Designing a minibinder against a Bacillus DUF4937 protein

Our target is a DUF4937 domain-containing protein from Bacillus. The site we are looking at combines a strand, whose backbone is available for hydrogen bonding, with neighboring helices that present both hydrophobic and charged side chains.

Here is the target sequence: MLVKYIRCGVDSASREEFSLAQMGWEPLKHVPGFIRQFGGWTRPEGDADAVIFGLWESRASYDYFMSNLHDSLIGASSQMRYLQSFSAALFEEDEDIVHRHAASSELLDSFGARLDIPAGEVELVGEWEVRAAIS

And here is our starting design, a 66-residue minibinder with two helices: SIVTMTPEDSKLLKTYRDTYKARDEYAAKNPSENIEEDPVYKAYSEILDTIFKILLKLLKPKGLGQ

Folding the sequences together gives this model.
């Protein structure tokens, strides 16, 4: 399983607009090999970073999405106008972690430890969550 | 390892944000039902489209897409 980690710097005045734009990723639920996307805010006081996790069955399924579908979706969600900074990482995890941890909060605790993100410092936004459609 | 934006990427992103804000401020000061046809508004929109395309080419390989 491939995990994509994204961290976005967003000033406090743009948080609401960024959050609305982040809800535009719902079409991901139909993408082959997509498992789940979820995220939220670090440190709720002052300027906060948005953290987002995307889970994919394989690097191949992620690469297919990025090559064929991504540009049309990012044009629709146009979040770049709210970004002050951006960082990302790709790492592999055993898919069994998703079977052991159904809740995104439990996955956050596991990934946060790996990425040195204090578990108590992330407030998940439920409306950002996208799960693969049951087919 | 985490991949972070370069200083050059950050400058371009700031230019995008500042230009977008300038277009919004212009529209607020010059209200029109046909604002998309206003020459100044169109000039801002062309700059924004150009920068957006450059940002996609620079940031997408670094993990910008979700």
């Amino acid at each position: 399983m491939l995990v994509k980690y994204i961290r976005c710097g967003v000033d406090s005045a743009s948080r609401e607009e960024f959050s609305l734009a982040q809800m535009g990723w719902e079409p991901l639920k139909h993408v082959p090999g997509f498992i789940r996307q979820f995220g939220g805010w670090t440190r709720p006081e002052g300027d906060a970073d948005a953290v987002i996790f995307g889970l994919w069955e394989s690097r191949a399924s992620y690469d297919y999405f990025m090559s064929n579908l991504h540009d049309s979706l990012i044009g629709a969600s146009s979040q770049m106008r709210y970004l002050q900074s951006f960082s990302a990482a790709l790492f592999e995890e055993d898919e069994d972690i998703v079977h052991r941890h159904a809740a995104s909060s439990e996955l956050l605790d596991s990934f946060g430890a790996r990425l040195d993100i204090p578990a108590g410092e992330v407030e998940l936004v439920g409306e950002w969550e996208v799960r693969a459609a049951i087919s | 390892s985490i991949v972070t934006m370069t200083p050059e990427d950050s400058k371009l992103l700031k230019t995008y944000r500042d230009t977008y804000k300038a277009r919004d401020e212009y529209a607020a000061k010059n209200p029109s039902e046909n604002i998309e046809e206003d020459p100044v508004y169109k000039a801002y929109s062309e700059i924004l489209d150009t920068i957006f395309k450059i940002l996609l080419k620079l940031l997408k390989p670094k993990g910008l897409g979700q």

Every structure and outcome I describe reflects a computer model's picture of the interface, and none comes from an experiment. At the outset, binder Val3 and Met5 pair backbone to backbone with target Ala88 and Phe86. The binder's helices gather around target Met80 and Arg81, and its tail reaches target Lys4 and Trp25. Each step makes one or more swaps in the working design, meaning the best so far, and only an improvement is carried forward.

We begin with Leu13→Ile and Leu64→Tyr together. Leu13, in the binder's first helix, rests against target Met80, Leu83 and Gln84, while Leu64, in the tail, touches target Ile74, Met80 and Phe86. Predicted affinity after these swaps is greatly reduced. The model cannot place the variant with confidence. Changing the shape of both leucines may spoil their fit around Met80, but we cannot tell which swap is responsible.

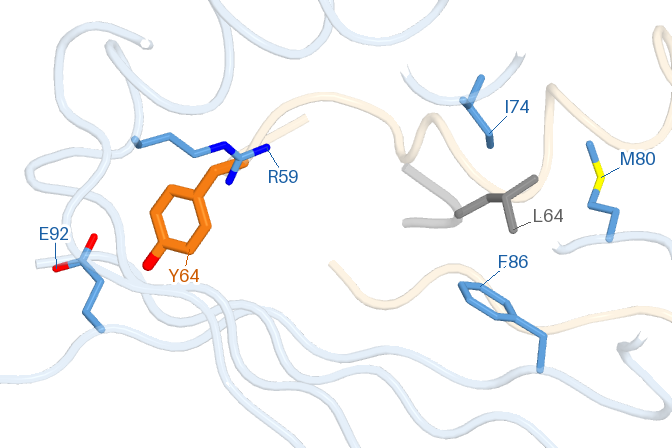
Leu64→Tyr, with the variant laid onto the earlier pose, showing the old side chain in gray, the new in orange, and target residues including Ile74, Met80 and Phe86 in blue. The close-ups each come from a single predicted structure, whose polar contacts are dashed; only those that persist from model to model count as bonds in the text.

Next comes Tyr20→Arg, in the first helix, where the tyrosine lies against target Arg81 and hydrogen bonds to it. Where this swap is made, the binder's predicted affinity drops. No reliable arrangement of the complex emerges. Plausibly, losing the ring removes a useful surface for Arg81, and a second positive charge there may add repulsion.

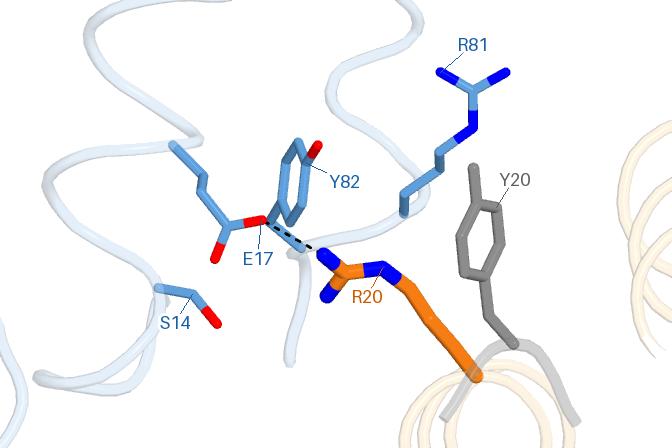
Tyr20→Arg, with target Ser14, Glu17, Arg81 and Tyr82.

Now take Met5→Trp, in the binder's opening loop. Besides its backbone bond to target Phe86, the methionine nestles against that residue and Ser85. The model suggests that this swap leaves affinity lower than before. The binder's placement becomes uncertain, so I can only infer that tryptophan is too bulky to sit comfortably beside the paired backbones.

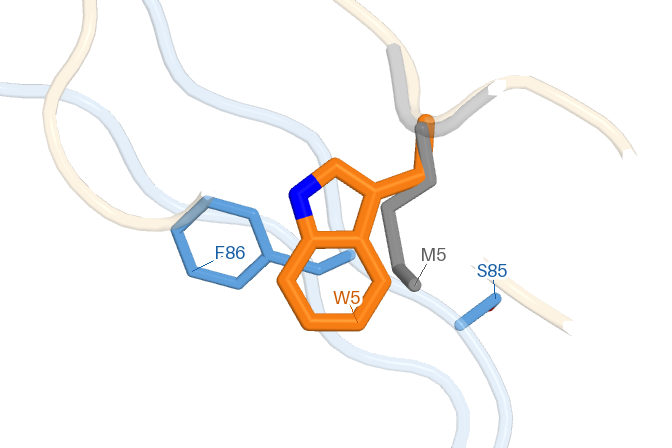
Met5→Trp, beside target Ser85 and Phe86.

We return to the tyrosine that touches and hydrogen bonds to target Arg81, this time with Tyr20→Glu. For binding, the prediction is unfavorable. The glutamate keeps contact with Arg81 and forms a salt bridge to it, but binder Tyr16 loses contact with target Met80. Since either charge fares worse at position 20, the tyrosine's ring probably supplies something that charge alone cannot.

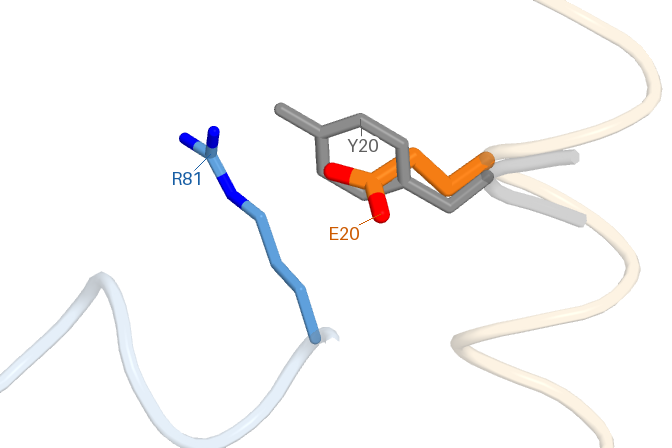
Tyr20→Glu, beside target Arg81.

The next step combines Met5→Trp with Leu64→Asn. The methionine lies along target Ser85 and Phe86, and the leucine among target Ile74, Met80 and Phe86. Assessed for binding, this variant is predicted to hold the target less strongly than the working design. There is no dependable structure to inspect. Tryptophan was already unfavorable alone, so although a polar asparagine seems ill suited to those hydrophobic neighbors, its own cost is unknown.

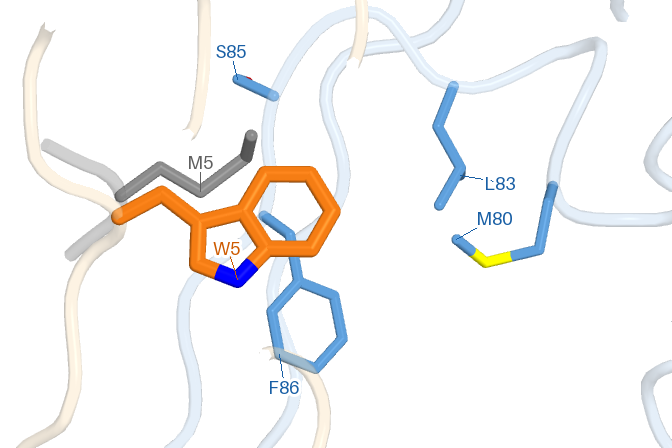
Met5→Trp in the double variant, with target Met80, Leu83, Ser85 and Phe86.

Consider Arg17→Ile, in the first helix. The arginine leans on target Arg81 and Gln84 and hydrogen bonds to the backbone of Leu83. After the swap, computed affinity is about the same. Isoleucine retains only the Arg81 contact, while elsewhere binder Lys60 settles against target Asp71, and binder Lys62 against target Phe86. Either the arginine's other contacts contribute little, or these gains offset their loss.

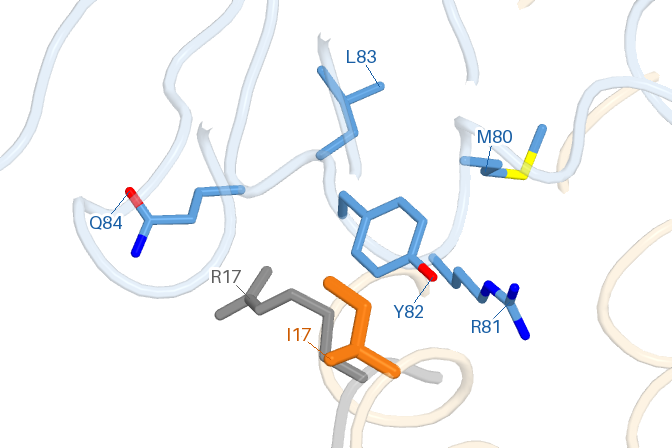
Arg17→Ile, with the target stretch from Met80 to Gln84.

Back in the opening loop we have Thr4→Val, at a residue that only grazes target Phe86 and Ser87. Modelled affinity after this swap is reduced. The binder shifts, and valine finds no lasting contact with the target. The two side chains are similar in shape, which points to the lost hydroxyl, though the contacts here do not explain the result.

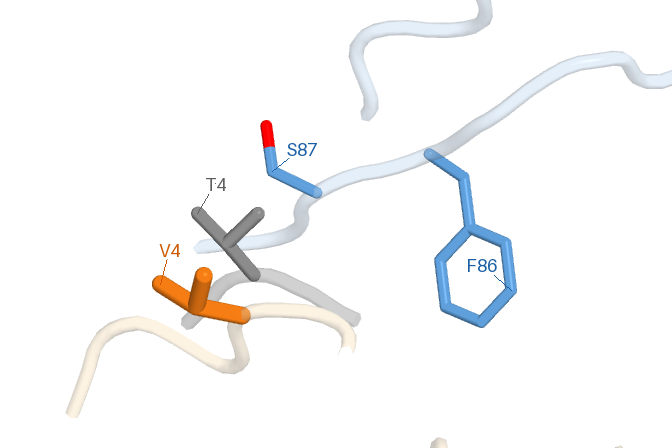
Thr4→Val, near target Phe86 and Ser87.

In the same loop, we pair Ile2→Met with Met5→Phe. Ile2 just brushes target Tyr5, Ser87, Ala88 and Ala89, and Met5 sits on target Ser85 and Phe86. Where these swaps are made, predicted affinity is roughly preserved. The new methionine fits more closely against those same neighbors, while phenylalanine keeps its contact and backbone bond with Phe86 but lets go of Ser85. A gain may be balancing a loss, or both swaps may be neutral.

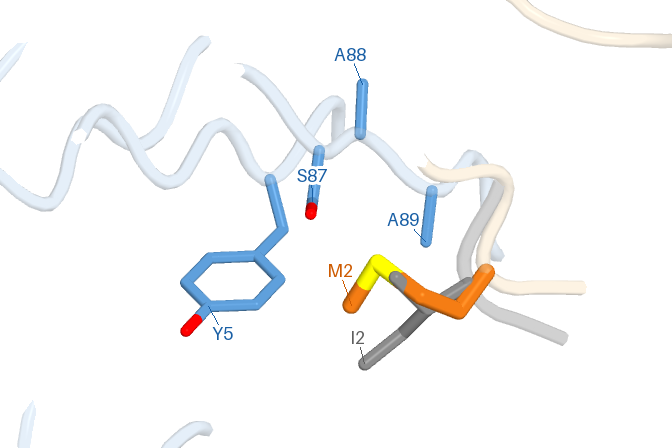
Ile2→Met, with target Tyr5, Ser87, Ala88 and Ala89.

Over on the second helix is Lys60→Met. The lysine touches target Met66 and His70, hydrogen bonds to the Met66 backbone, and forms a salt bridge with Asp71. The model suggests that this swap leaves affinity about where it was. Methionine gives up the polar interactions but stays against Met66 and His70, and new contacts appear elsewhere. Perhaps the salt bridge is worth little, as often happens where water competes for the charges.

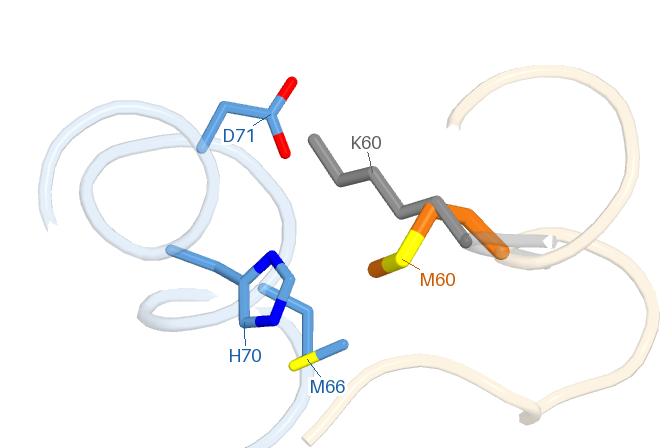
Lys60→Met, with target Met66, His70 and Asp71.

In the tail, Gly65→Ala replaces a glycine whose backbone hydrogen bonds to target Lys4. For binding, the prediction is essentially no effect. Yet the binder moves: Ala65 pairs with the backbone of target Leu90, and the backbone of binder Lys62 bonds to target Arg59. The tail seems to exchange one set of contacts for another of similar value.

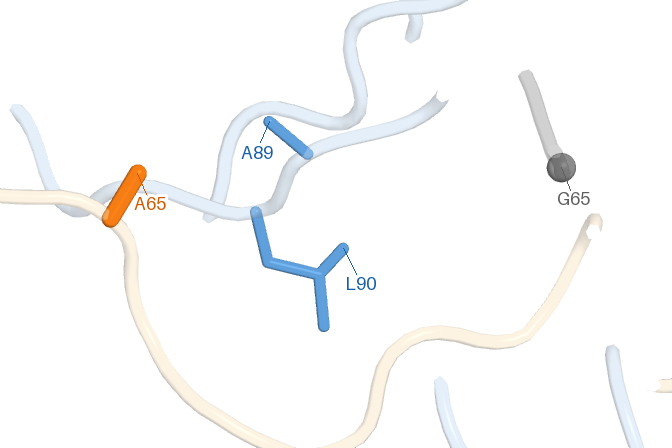
Gly65→Ala, with the old binder laid onto the new pose, beside target Ala89 and Leu90.

Now comes Lys60→Leu, again removing the lysine that engages target Met66, His70 and Asp71. When its binding is assessed, this variant is expected to hold about as strongly as the working design. Leucine touches only His70. With both hydrophobic replacements tolerated, the charge at position 60 looks dispensable.

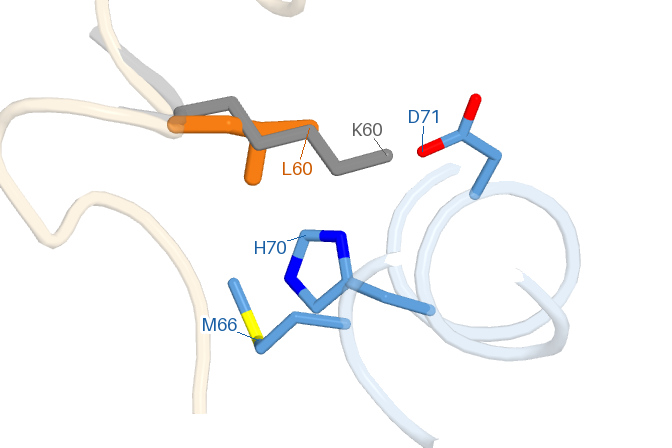
Lys60→Leu, with target Met66, His70 and Asp71.

We then make Phe52→Lys and Gly63→Leu together. Phe52, in the second helix, rests on target Met80, and the backbone of Gly63, in the tail, bonds to target Lys4. After these swaps, predicted affinity is much the same. Lysine still reaches Met80, presumably through its hydrocarbon stem. Leucine meets target Ile6, Met66 and Phe86, and its backbone bonds to target Tyr62. That added packing may compensate for the lost ring, but the effects cannot be separated. Our working design is still the starting sequence.

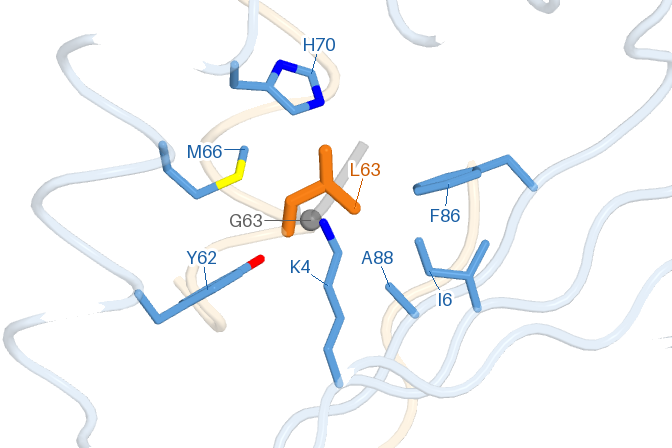
Gly63→Leu, among target residues including Lys4, Ile6, Tyr62, Met66 and Phe86.

The next step is Gly63→Glu with Gly65→Leu, replacing both tail glycines whose backbones bond to target Lys4. Predicted affinity after these swaps is improved, and this becomes the working design. The binder repositions, with Leu65 pairing backbone to backbone with target Leu90, which Glu63 only skims. Binder Leu13 gains contact with target Phe86, binder Leu59 with target Ile6, and binder Arg17 hydrogen bonds to target Gln84. A less flexible tail may favor a better overall seating. Alanine made the same Leu90 bond without benefit, so that bond alone is an unlikely explanation, and neither swap can claim the credit.

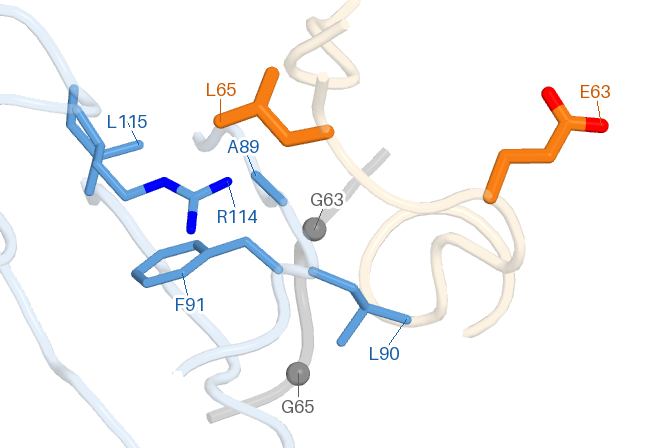
Gly65→Leu and Gly63→Glu, with the old binder laid onto the new pose, near target Ala89, Leu90, Phe91, Arg114 and Leu115.

On that background we make Asp9→Glu, at a first-helix position with no persistent target contact. Where this swap is made, computed affinity climbs, so we keep it. Glutamate has no steady partner on the target either, but the binder shifts again. Binder Met5 regains its backbone bond with target Phe86, and binder Arg17 settles against target Leu83 while losing its bond to Gln84, among other exchanges. Glutamate generally suits helices better than aspartate, so the benefit may be indirect.

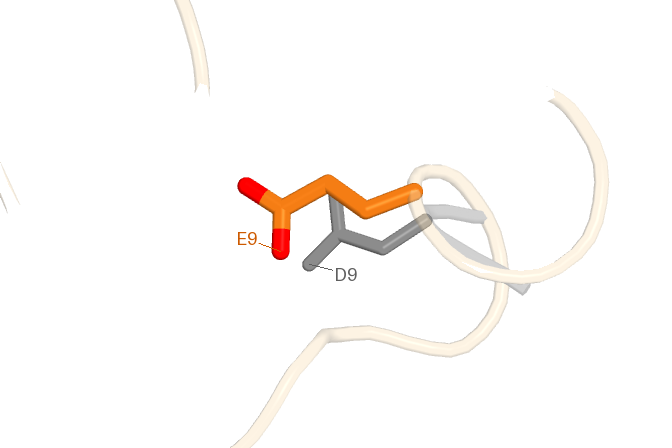
Asp9→Glu, with no target residue close enough to be drawn.

Then we have Lys62→Arg, at the end of the second helix, where the lysine makes no sustained contact with the target. The model suggests that this swap leaves affinity roughly where it was, so lysine stays. Arginine finds no partner either, as we might expect if the position faces solvent. Binder Leu59 and Leu65 lose some hydrophobic contacts, apparently at little cost.

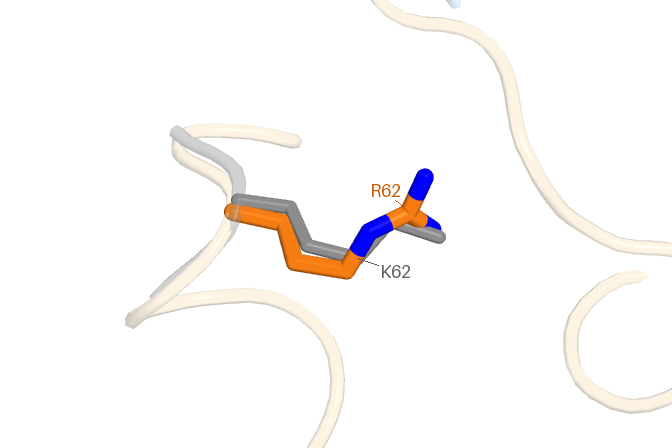
Lys62→Arg, with no target residue near enough to show.

We turn to Met5→Leu, where the methionine lies against target Ser85 and Phe86 and pairs with the Phe86 backbone. For binding, the prediction is favorable, and the swap joins the working design. Leucine preserves those interactions, and its neighbor Thr4 now hydrogen bonds to the Phe86 backbone too. Binder Tyr20 gains contact with target Ser78, and binder Leu13 trades target Gln84 and Phe86 for Met80. Leucine is less flexible than methionine and much smaller than tryptophan, so it may seat this loop more neatly along the strand.

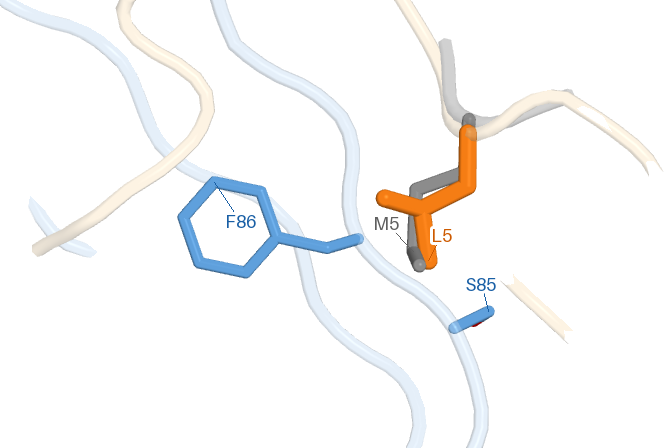
Met5→Leu, beside target Ser85 and Phe86.

That gives us the best design overall, carrying Met5→Leu, Asp9→Glu, Gly63→Glu and Gly65→Leu. It is predicted to bind far better than the start, with a confidently modelled interface.

Here is its sequence: SIVTLTPEESKLLKTYRDTYKARDEYAAKNPSENIEEDPVYKAYSEILDTIFKILLKLLKPKELLQ

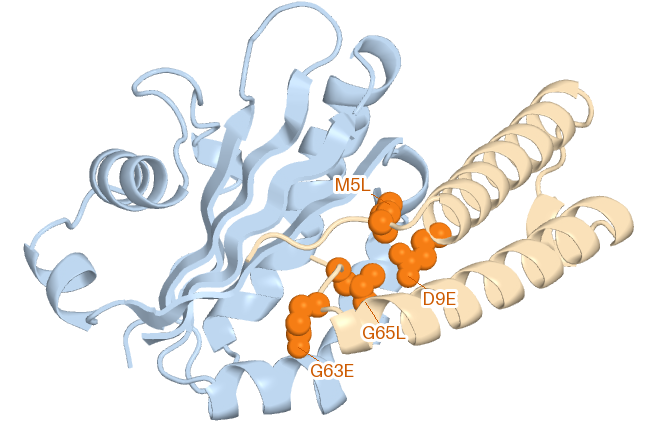
The whole final complex, with the target in pale blue, the binder in pale orange, and side chains that differ from the start as orange spheres.

So what does this target want from a binder? The predictions favor an opening loop that runs along the target strand, with binder Val3 and Leu5 bonded through their backbones to target Ala88 and Phe86. Leucine does best of the residues tried at position 5. Threonine is preferred to valine at position 4, where its hydroxyl can reach the target backbone.

They also favor hydrophobic side chains around target Met80, supplied by binder Leu13, Tyr16, Phe52, Leu55 and Leu65. Beside target Arg81, they prefer tyrosine at binder position 20, while binder Asp24 provides a salt bridge. Positions 17 and 60 tolerated hydrophobic replacements in the starting design, and glutamate is favored over aspartate at position 9 without any steady contact.

In the tail, the predictions favor Glu63 and Leu65 together over the glycines. In the final model both backbones bond to target Lys4, Glu63 forms a salt bridge with target Arg59 and a hydrogen bond with Tyr62 despite the target's nearby Asp63, and Leu65 rests on target His70 and Met80. These contacts move between models, so treat their details cautiously. What the predictions advise avoiding is tryptophan at position 5, valine at position 4, arginine or glutamate in place of Tyr20, and the combination of isoleucine at 13 with tyrosine at 64.